# Nanobody substitutions against ammonia monooxygenase

The target was ammonia monooxygenase from Pseudomonadota: MGRLSSILRNGSDGRLTWWCPGCNHSHQILTGDGEGPRWGWNGSVDKPTFTPSVLVTWKEPSDDPALAGDEQHDINRVCHSFVVDGQMQMLGDCTHPLAGQTVPIPDWPYAEGEWRDG

The starting nanobody, numbered sequentially rather than by an antibody scheme, was: QVQLQESGGGLVQPGGSLRLSCAASGYTGGVLEDNWVRQAPGEGREWVSGINNDPWWTYYADSVKGRFTIARDNVKNTLYLLMDSLKSDDTAVYYCARVYLRRSKLLIDIYWGQGTQVTVSS

Co-folded model of the target and the binder:
């Protein structure tokens, strides 16, 4: 378990991780036959296709320091993509600047720390 | 409900150290990853460090590698960021974030804390 390619990492239980340049953080899904929600995967480590779309939602604190502690002013965020042949097709409902664009999954951009195989 | 609360921020001189804590509450069964994210004044949010839940591994932005250490206490359900050799460029609001796969839907949620201010100035 670990680095499948320059763009894709795996873990136990069908776990797959890549970096999203729209969100500037990782996305992680479950594949395979385990319990819980599962995405389909074409098995390619260099040009992955996942089915169905990958939808990530969250709320962030307001950028205004006076409002950051007030949940009524939290900002709703969405990253919604089709991952096809190693490309992220960002849907129009994305709240980041890459909305509506297709971009490649980048090489993993961060230095590794500690790793413990399970 | 998942809730995250950061603490441990403050004012320090360059070269100083701080330990940030993020106390988490709520259900832990769907946790994929825990992260620290920061935002400096007038800038976008910058991801700083993460712990992948299974297998366990950590990663860091190049700007903090070797100076910051991410850690987690599973008994206390608390995430830490140990910050050494602080620089003025580290001045920011620091947020913890928890990445969660919903139990019965193909939906990934990220829960954020409210943030804690770190100021590094001479």
């Amino acid at each position: 378990m670990g680095r499948l390619s320059s763009i894709l990492r795996n873990g136990s239980d069908g776990r797959l991780t890549w970096w999203c340049p729209g969100c500037n953080h990782s996305h992680q899904i479950l594949t395979g036959d385990g319990e819980g929600p599962r995405w389909g995967w074409n098995g390619s480590v260099d040009k992955p296709t996942f089915t169905p779309s990958v939808l990530v939602t969250w709320k962030e604190p307001s950028d205004d320091p006076a409002l950051a502690g007030d949940e009524q002013h939290d900002i709703n965020r969405v990253c919604h993509s089709f991952v096809v042949d190693g490309q992220m097709q960002m849907l129009g409902d994305c709240t980041h600047p890459l909305a509506g664009q297709t971009v490649p999954i980048p090489d993993w951009p961060y230095a590794e720390g500690e790793w413990r195989d399970g | 409900q998942v809730q995250l609360q950061e603490s441990g921020g403050g004012l320090v001189q360059p070269g100083g150290s701080l330990r940030l804590s993020c106390a988490a509450s709520g259900y832990t069964g769907g946790v994929l990853e825990d992260n620290w994210v920061r935002q400096a004044p007038g800038e976008g949010r910058e991801w700083v460090s993460g712990i992948n839940n299974d297998p366990w591994w950590t990663y860091y932005a190049d700007s903090v590698k070797g100076r910051f250490t991410i850690a987690r206490d599973n008994v206390k359900n608390t995430l830490y960021l140990l910050m050494d050799s602080l620089k003025s460029d580290d001045t920011a609001v620091y947020y913890c974030a928890r990445v969660y796969l919903r139990r019965s839907k193909l939906l990934i949620d990220i829960y954020w804390g409210q943030g804690t201010q770190v100021t590094v100035s001479s």

All structures and rankings here came from computer prediction, and none was measured in an experiment.

## Round 1: W56G/S104G

Glycine replaced the binder's W56 in CDR2 and S104 in CDR3. Their contacts were unknown, because the starting design could not be placed reliably on the target. The variant ranked lower, and the start remained the working design. Glycine can loosen loops, but there was no dependable structure in which to check that explanation.

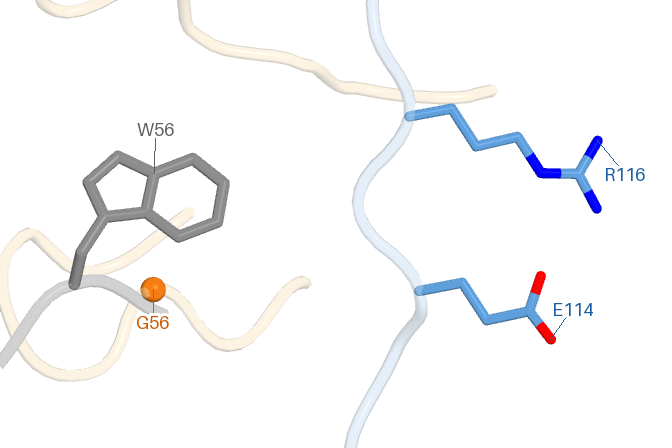
W56G is shown with the old side chain in gray, the new residue in orange, and target E114 and R116 in blue. In every panel, a dashed line is a polar contact in that particular model; some don't hold up in repeat predictions, and the text doesn't count them.

## Round 2: I108Q

The binder's hydrophobic I108 in CDR3, with no established partners, became polar glutamine. This ranked lower. The placement stayed uncertain, so the loss of a useful nonpolar surface was only a possible cause.

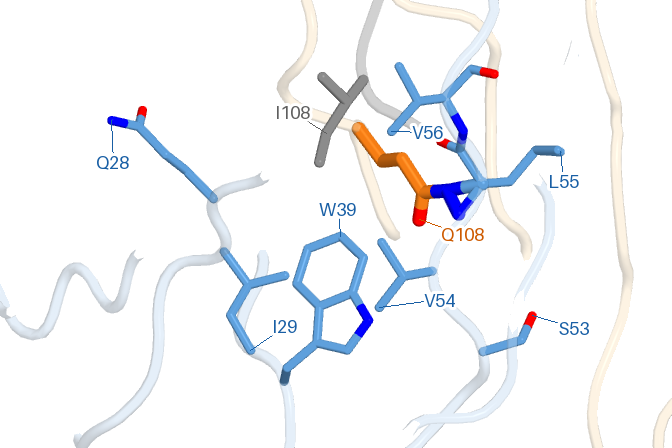
I108Q is shown near target W39, V54, L55 and V56.

## Round 3: V31Y/Y59T

The binder gained an aromatic ring at V31 in CDR1 and lost one at Y59 in CDR2, both positions without known contacts. The pair ranked below the working design. No reliable complex emerged, and the two effects could not be separated.

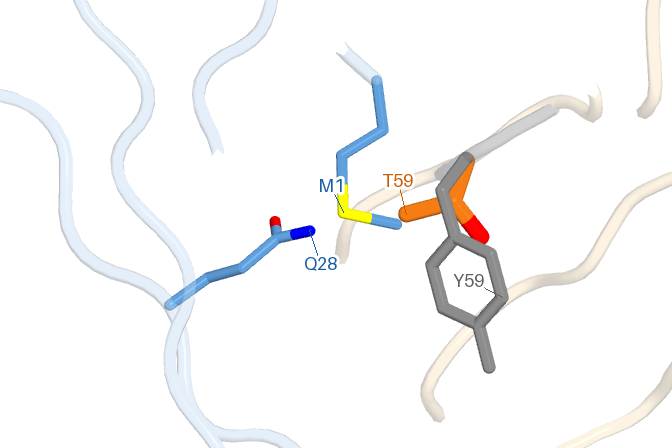
Y59T is shown near target M1 and Q28, with the old binder laid onto the new pose.

## Round 4: D54L

Leucine replaced the binder's acidic D54 in CDR2, whose partners were undefined. The design ranked lower. Leucine's side chain cannot form hydrogen bonds, but the model was too uncertain to show whether that mattered.

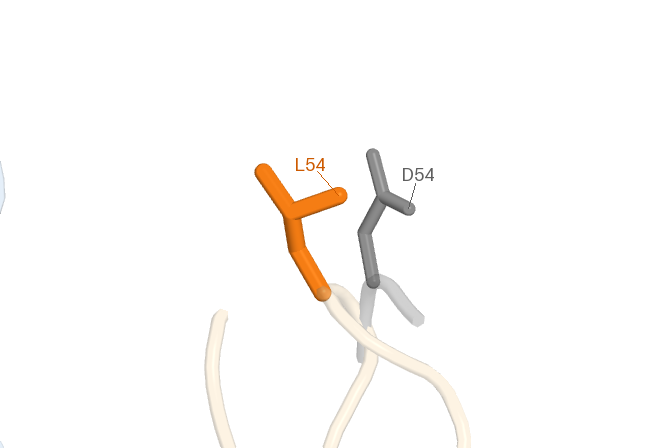
D54L is shown with the old binder laid onto the new pose and no target residue close enough to draw.

## Round 5: K105S/I108Q

This round combined I108Q with serine in place of the binder's K105, again without contacts to consult. It ranked lower, and its position on the target was unresolved. Glutamine had already been unfavorable alone, so serine's contribution was unclear.

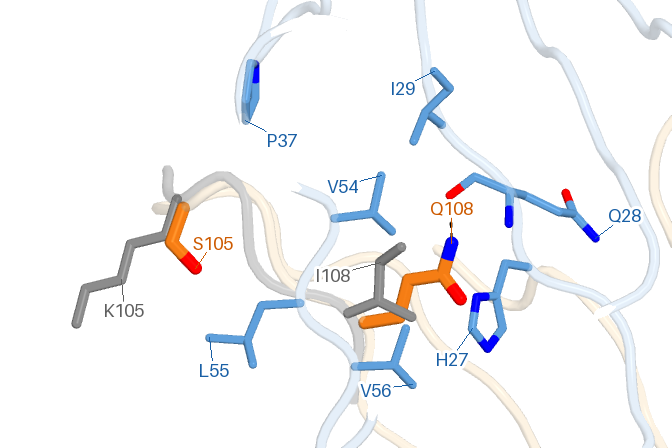
K105S and I108Q are shown with target residues including Q28, P37, L55 and V56.

## Round 6: W57Y/L101A

Two binder side chains with unknown partners shrank: W57 in CDR2 to tyrosine and L101 in CDR3 to alanine. The result ranked below the start. Both substitutions removed nonpolar surface, though no trustworthy contacts linked that loss to the outcome.

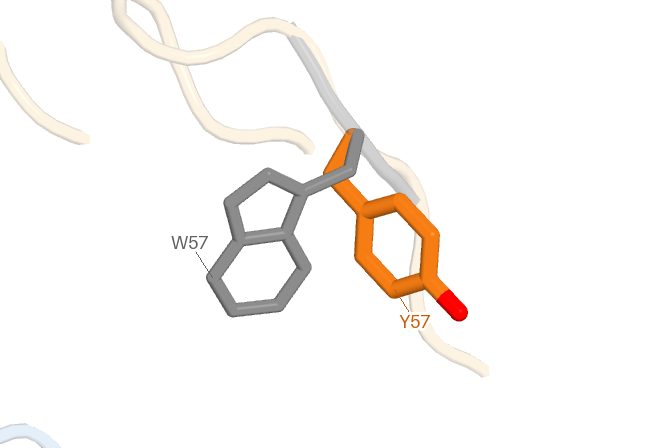
W57Y is shown with the old binder laid onto the new pose and no target residue within drawing distance.

## Round 7: V99M/K105L

In the binder's CDR3, V99 became the longer, more flexible methionine and K105 became uncharged leucine. Neither old residue had assignable contacts. The variant ranked far higher and became the working design.

The binder now had a credible placement. M99 lightly brushed the target's strand residues H25, S26 and Q28, while L105 grazed target P37 in a loop. Such marginal contacts hardly explained so large a gain. The pair may have favored a CDR3 shape that fitted the target, but neither substitution was tested alone.

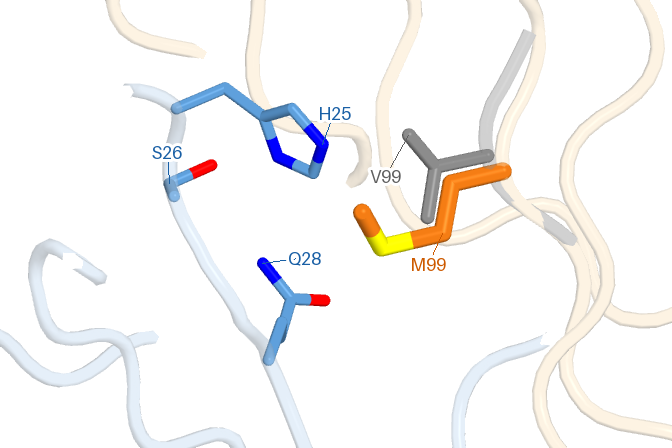
V99M is shown beside target H25, S26 and Q28.

## Round 8: W56Y/I110S

Binder W56, which lay against target R116, became tyrosine, and I110 in CDR3 became serine. I110 had packed against target V56 and W58 and shared a backbone hydrogen bond with T57. This combination ranked lower.

Y56 still met R116, and S110 kept the backbone bond and the W58 contact but lost V56. Elsewhere, binder R45 lost its bond to target S62, and binder W57 left target W108. Serine was probably too small and polar to cover this hydrophobic strand surface, although tyrosine may also have contributed.

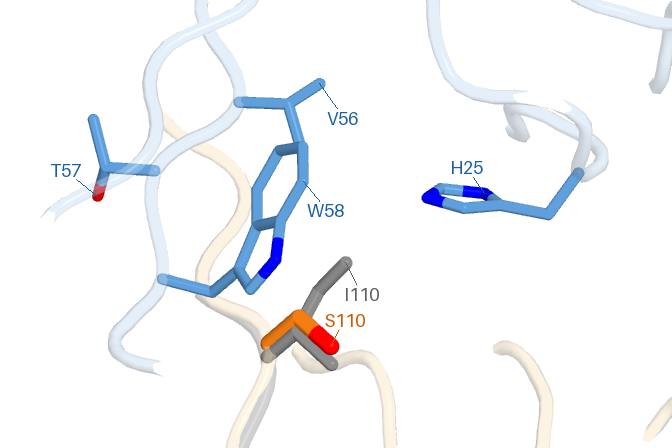
I110S is shown with target H25, V56, T57 and W58.

## Round 9: Y59E

Glutamate replaced binder Y59, which had rested against target W19 and W108 and hydrogen-bonded to S26. The substitution ranked lower.

E59 traded those contacts for a salt bridge with target R9. Binder L32 and E33 gained hydrogen bonds, while binder W57 and K65 lost packing against target W108 and A111, respectively. The added polar interactions apparently could not replace an aromatic ring lying against two tryptophans.

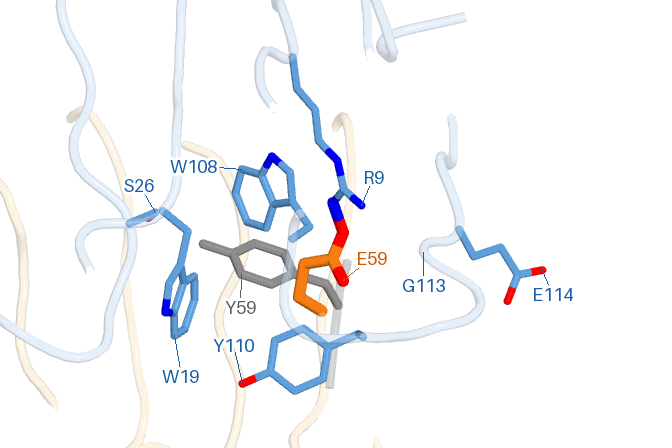
Y59E is shown among target residues including R9, W19, S26 and W108.

## Round 10: N52Q/R102Y

Binder N52 in CDR2, hydrogen-bonded to target T17 and Q28, was lengthened to glutamine. R102 in CDR3, which only skimmed target P37, became tyrosine. The design ranked far lower and could no longer be placed reliably. Glutamine's extra methylene may have misaligned the hydrogen bonds, but an effect of tyrosine on CDR3 could not be excluded.

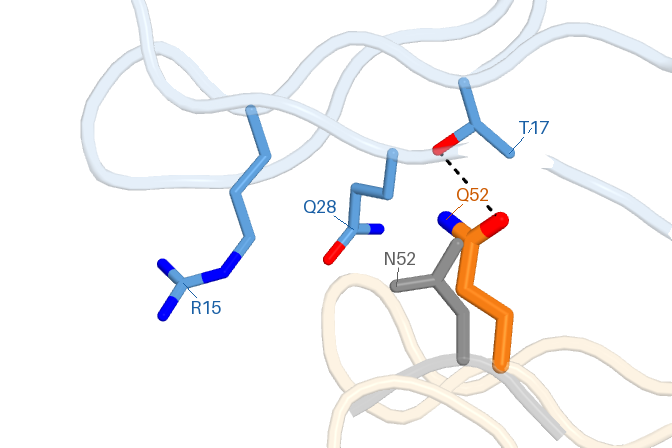
N52Q is shown near target R15, T17 and Q28.

## Round 11: R103K/L105K

Binder R103 and L105 both became lysine, restoring the starting residue at 105. Both had sat at the edge of a target loop, R103 grazing G36 and P37, and L105 grazing P37. The pair ranked higher and was carried forward.

The lysines made the same faint contacts, leaving the gain unexplained. The result did show that leucine at 105 was dispensable, at least alongside M99 and K103.

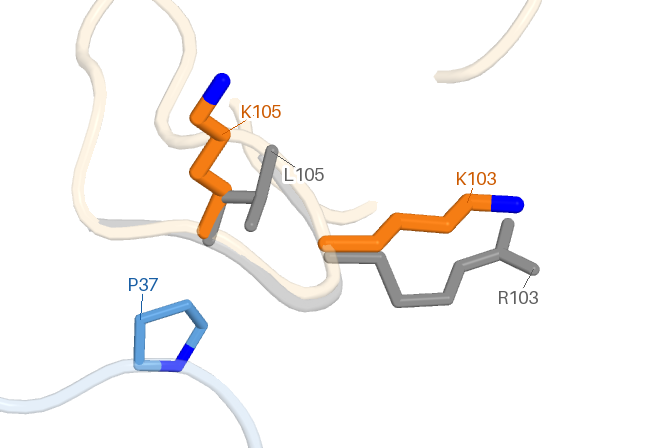
R103K and L105K are shown with target P37.

## Round 12: W57F/I110F

Phenylalanine replaced both binder W57, which touched target R9, W108 and W115, and binder I110, which covered target V56 and W58. The variant ranked far below the working design.

F57 kept all three partners. F110 retained W58 and the backbone bond to T57, but touched target H25 instead of V56. Binder I108 lost target W39, binder Y59 lost its bond to S26, and binder D54 rearranged around S12 while gaining a salt bridge with R15. The ring at 110 may have disturbed the neighboring fit, though this pair alone could not establish that.

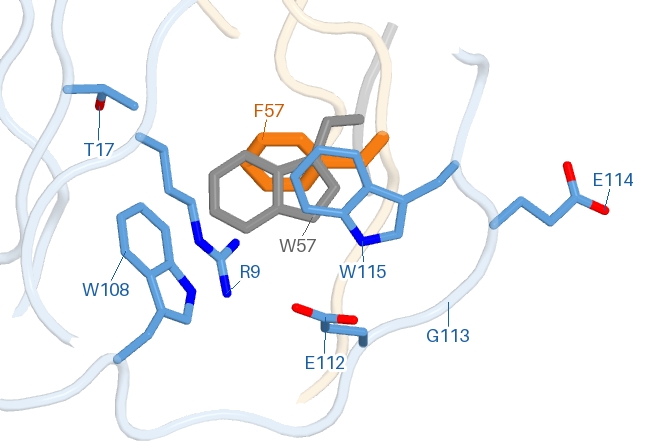
W57F is shown with target residues including R9, W108 and W115.

## Round 13: L101W/I108N

Binder L101, nestled against target L30, P37 and W39, became tryptophan. Binder I108, which touched target W39 and V56 and paired its backbone with L55 and T57, became asparagine. Together they ranked far lower, leaving no dependable placement. Crowding at 101, polarity at 108, or both plausibly disrupted the hydrophobic cluster around W39.

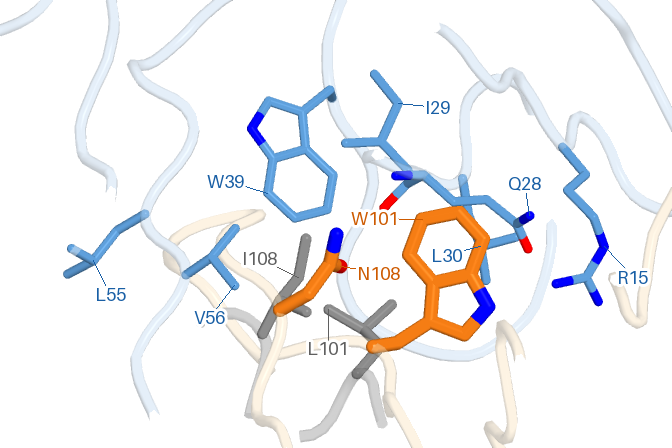
L101W and I108N are shown near target L30, W39, L55 and V56, with the variant laid onto the earlier design's pose.

## Round 14: I110F

Phenylalanine alone replaced binder I110, the residue lying over target V56 and W58. The design ranked far lower, and its contacts were too uncertain to read. This substitution was therefore sufficient for a large drop without W57F. Taken with the serine variant, it suggested that the site suited a medium-sized aliphatic side chain.

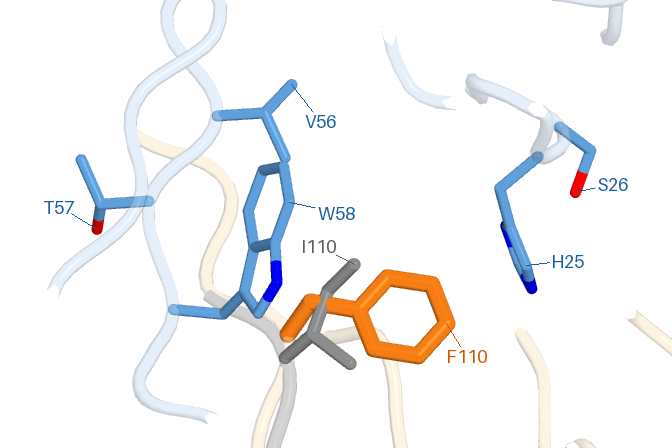
I110F is shown beside target H25, S26, V56, T57 and W58.

## Round 15: W57F/L106G

Binder W57, against target R9, W108 and W115, again became phenylalanine, while L106 in CDR3 became glycine. L106 had contacted the target's loop residues P37, R38, W39 and P52. The pair ranked far lower, with no reliable complex. Glycine removed the whole side chain and added flexibility, making it a reasonable suspect, but neither substitution was isolated.

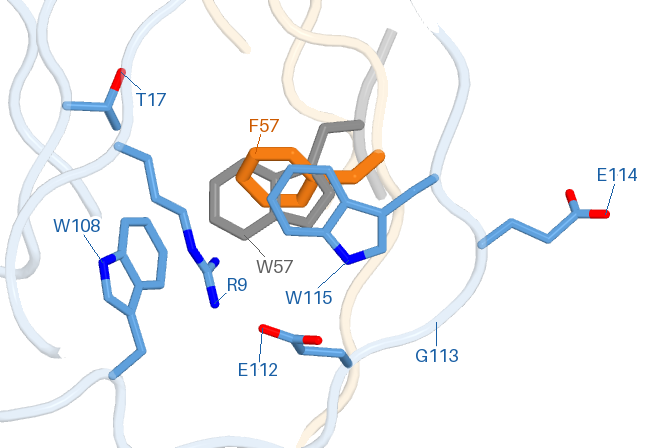
W57F is shown near target residues including R9, T17, W108 and W115.

## Round 16: D54L

Leucine was tried again at binder D54, whose contacts were now visible. The aspartate hydrogen-bonded to target S12 through both side chain and backbone, and to R15 through its backbone. The variant ranked far lower and lost its well-defined placement. Leucine had now been unfavorable in two backgrounds, consistent with a need for a small hydrogen-bonding side chain here.

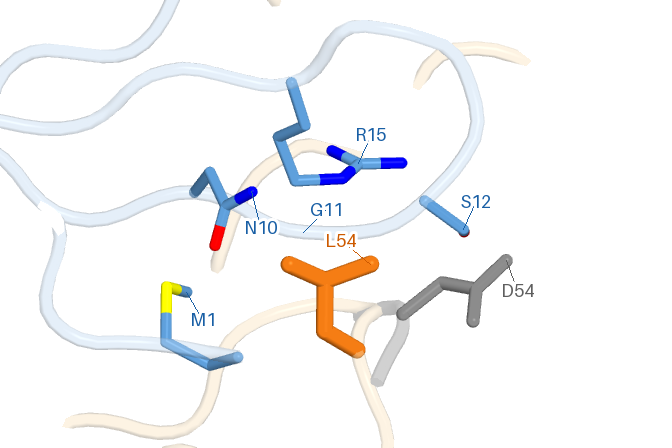
D54L is shown near target G11, S12 and R15, with the variant laid onto the earlier design's pose.

## Round 17: M99H

Histidine replaced binder M99, which had made only glancing contact with target H25, S26 and Q28. This ranked higher and became the working design.

H99 packed against H25, and the binder's framework residue Y60 gained contact with target G113. A flat, polar ring probably suited this polar strand surface better than flexible methionine did.

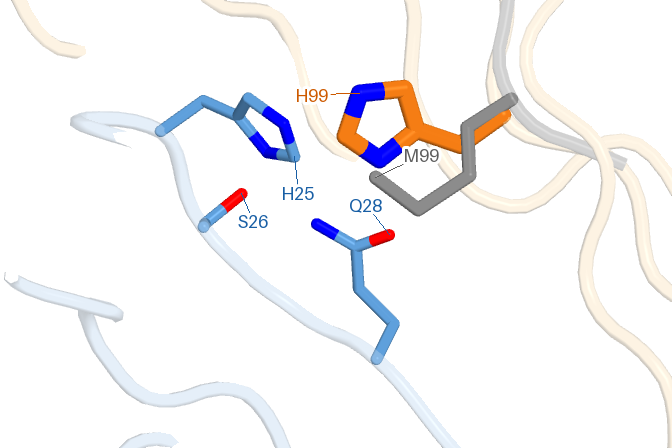
M99H is shown beside target H25, S26 and Q28.

## Round 18: W57D/H99Q

Binder W57, then touching target R9, T17, W108 and W115, became aspartate, and binder H99, against target H25, became glutamine. The variant ranked about level with the working design, which was retained.

D57 formed a salt bridge with R9, and Q99 hydrogen-bonded to target Q28 and the backbone of S26. Binder D54 lost one bond to target S12, and binder P55 lost packing on G11 and S12. New polar interactions may have balanced the lost packing, although one substitution could also have masked the other's cost.

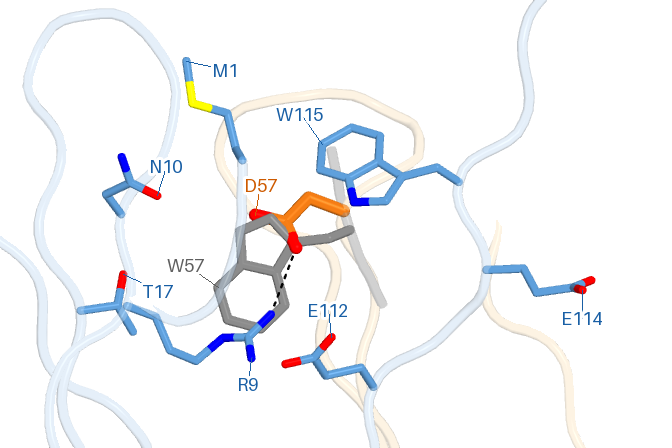
W57D is shown with target residues including R9, T17 and W115.

## The final design: V99H/R103K

The best design overall came from round 17: QVQLQESGGGLVQPGGSLRLSCAASGYTGGVLEDNWVRQAPGEGREWVSGINNDPWWTYYADSVKGRFTIARDNVKNTLYLLMDSLKSDDTAVYYCARHYLRKSKLLIDIYWGQGTQVTVSS

It differed from the start only by V99H/R103K, yet ranked far higher. Its interface was predicted with moderate confidence.

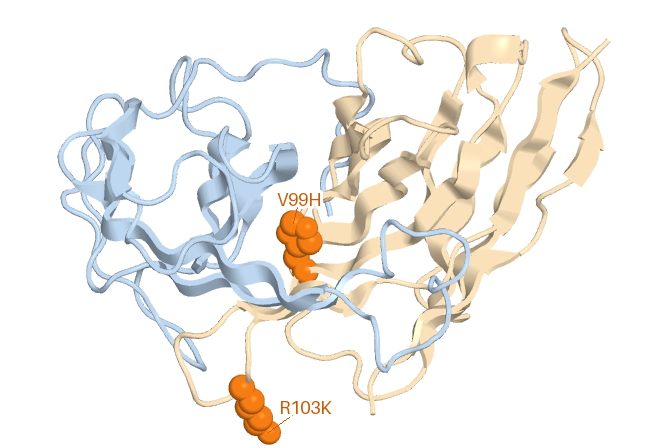
The final complex is shown with the target in pale blue, the binder in pale orange, and the V99H and R103K side chains as orange spheres.

## What this target wants from a binder

The predictions favored a CDR3 that paired its backbone with target L55 and T57 and presented aliphatic side chains. Binder L101, L106 and I108 gathered around target W39, while I110 covered V56 and W58. Histidine suited binder position 99, and the lysines at 103 and 105 were favored as a pair despite little contact.

In CDR2, the models favored a small polar residue at 54 for target S12 and an aromatic ring at 59 for target W19 and W108. Binder W57 packed broadly, but aspartate was tolerated there alongside Q99. The backbones of binder W56, T58 and Y60 bonded to the target's C-terminal loop. Framework residues also contributed, though none was varied: binder R45 formed salt bridges with target E60 and D63, and binder W47 and W112 added aromatic packing.

The predictions argued against leucine at 54, glutamate at 59, glutamine at 108 and phenylalanine at 110. Paired substitutions gave less certain warnings against lengthening N52, resizing L101 or shrinking L106 and I110. Overall, they favored preserving the hydrophobic cluster and CDR2 hydrogen bonds while adjusting lightly contacting CDR3 positions.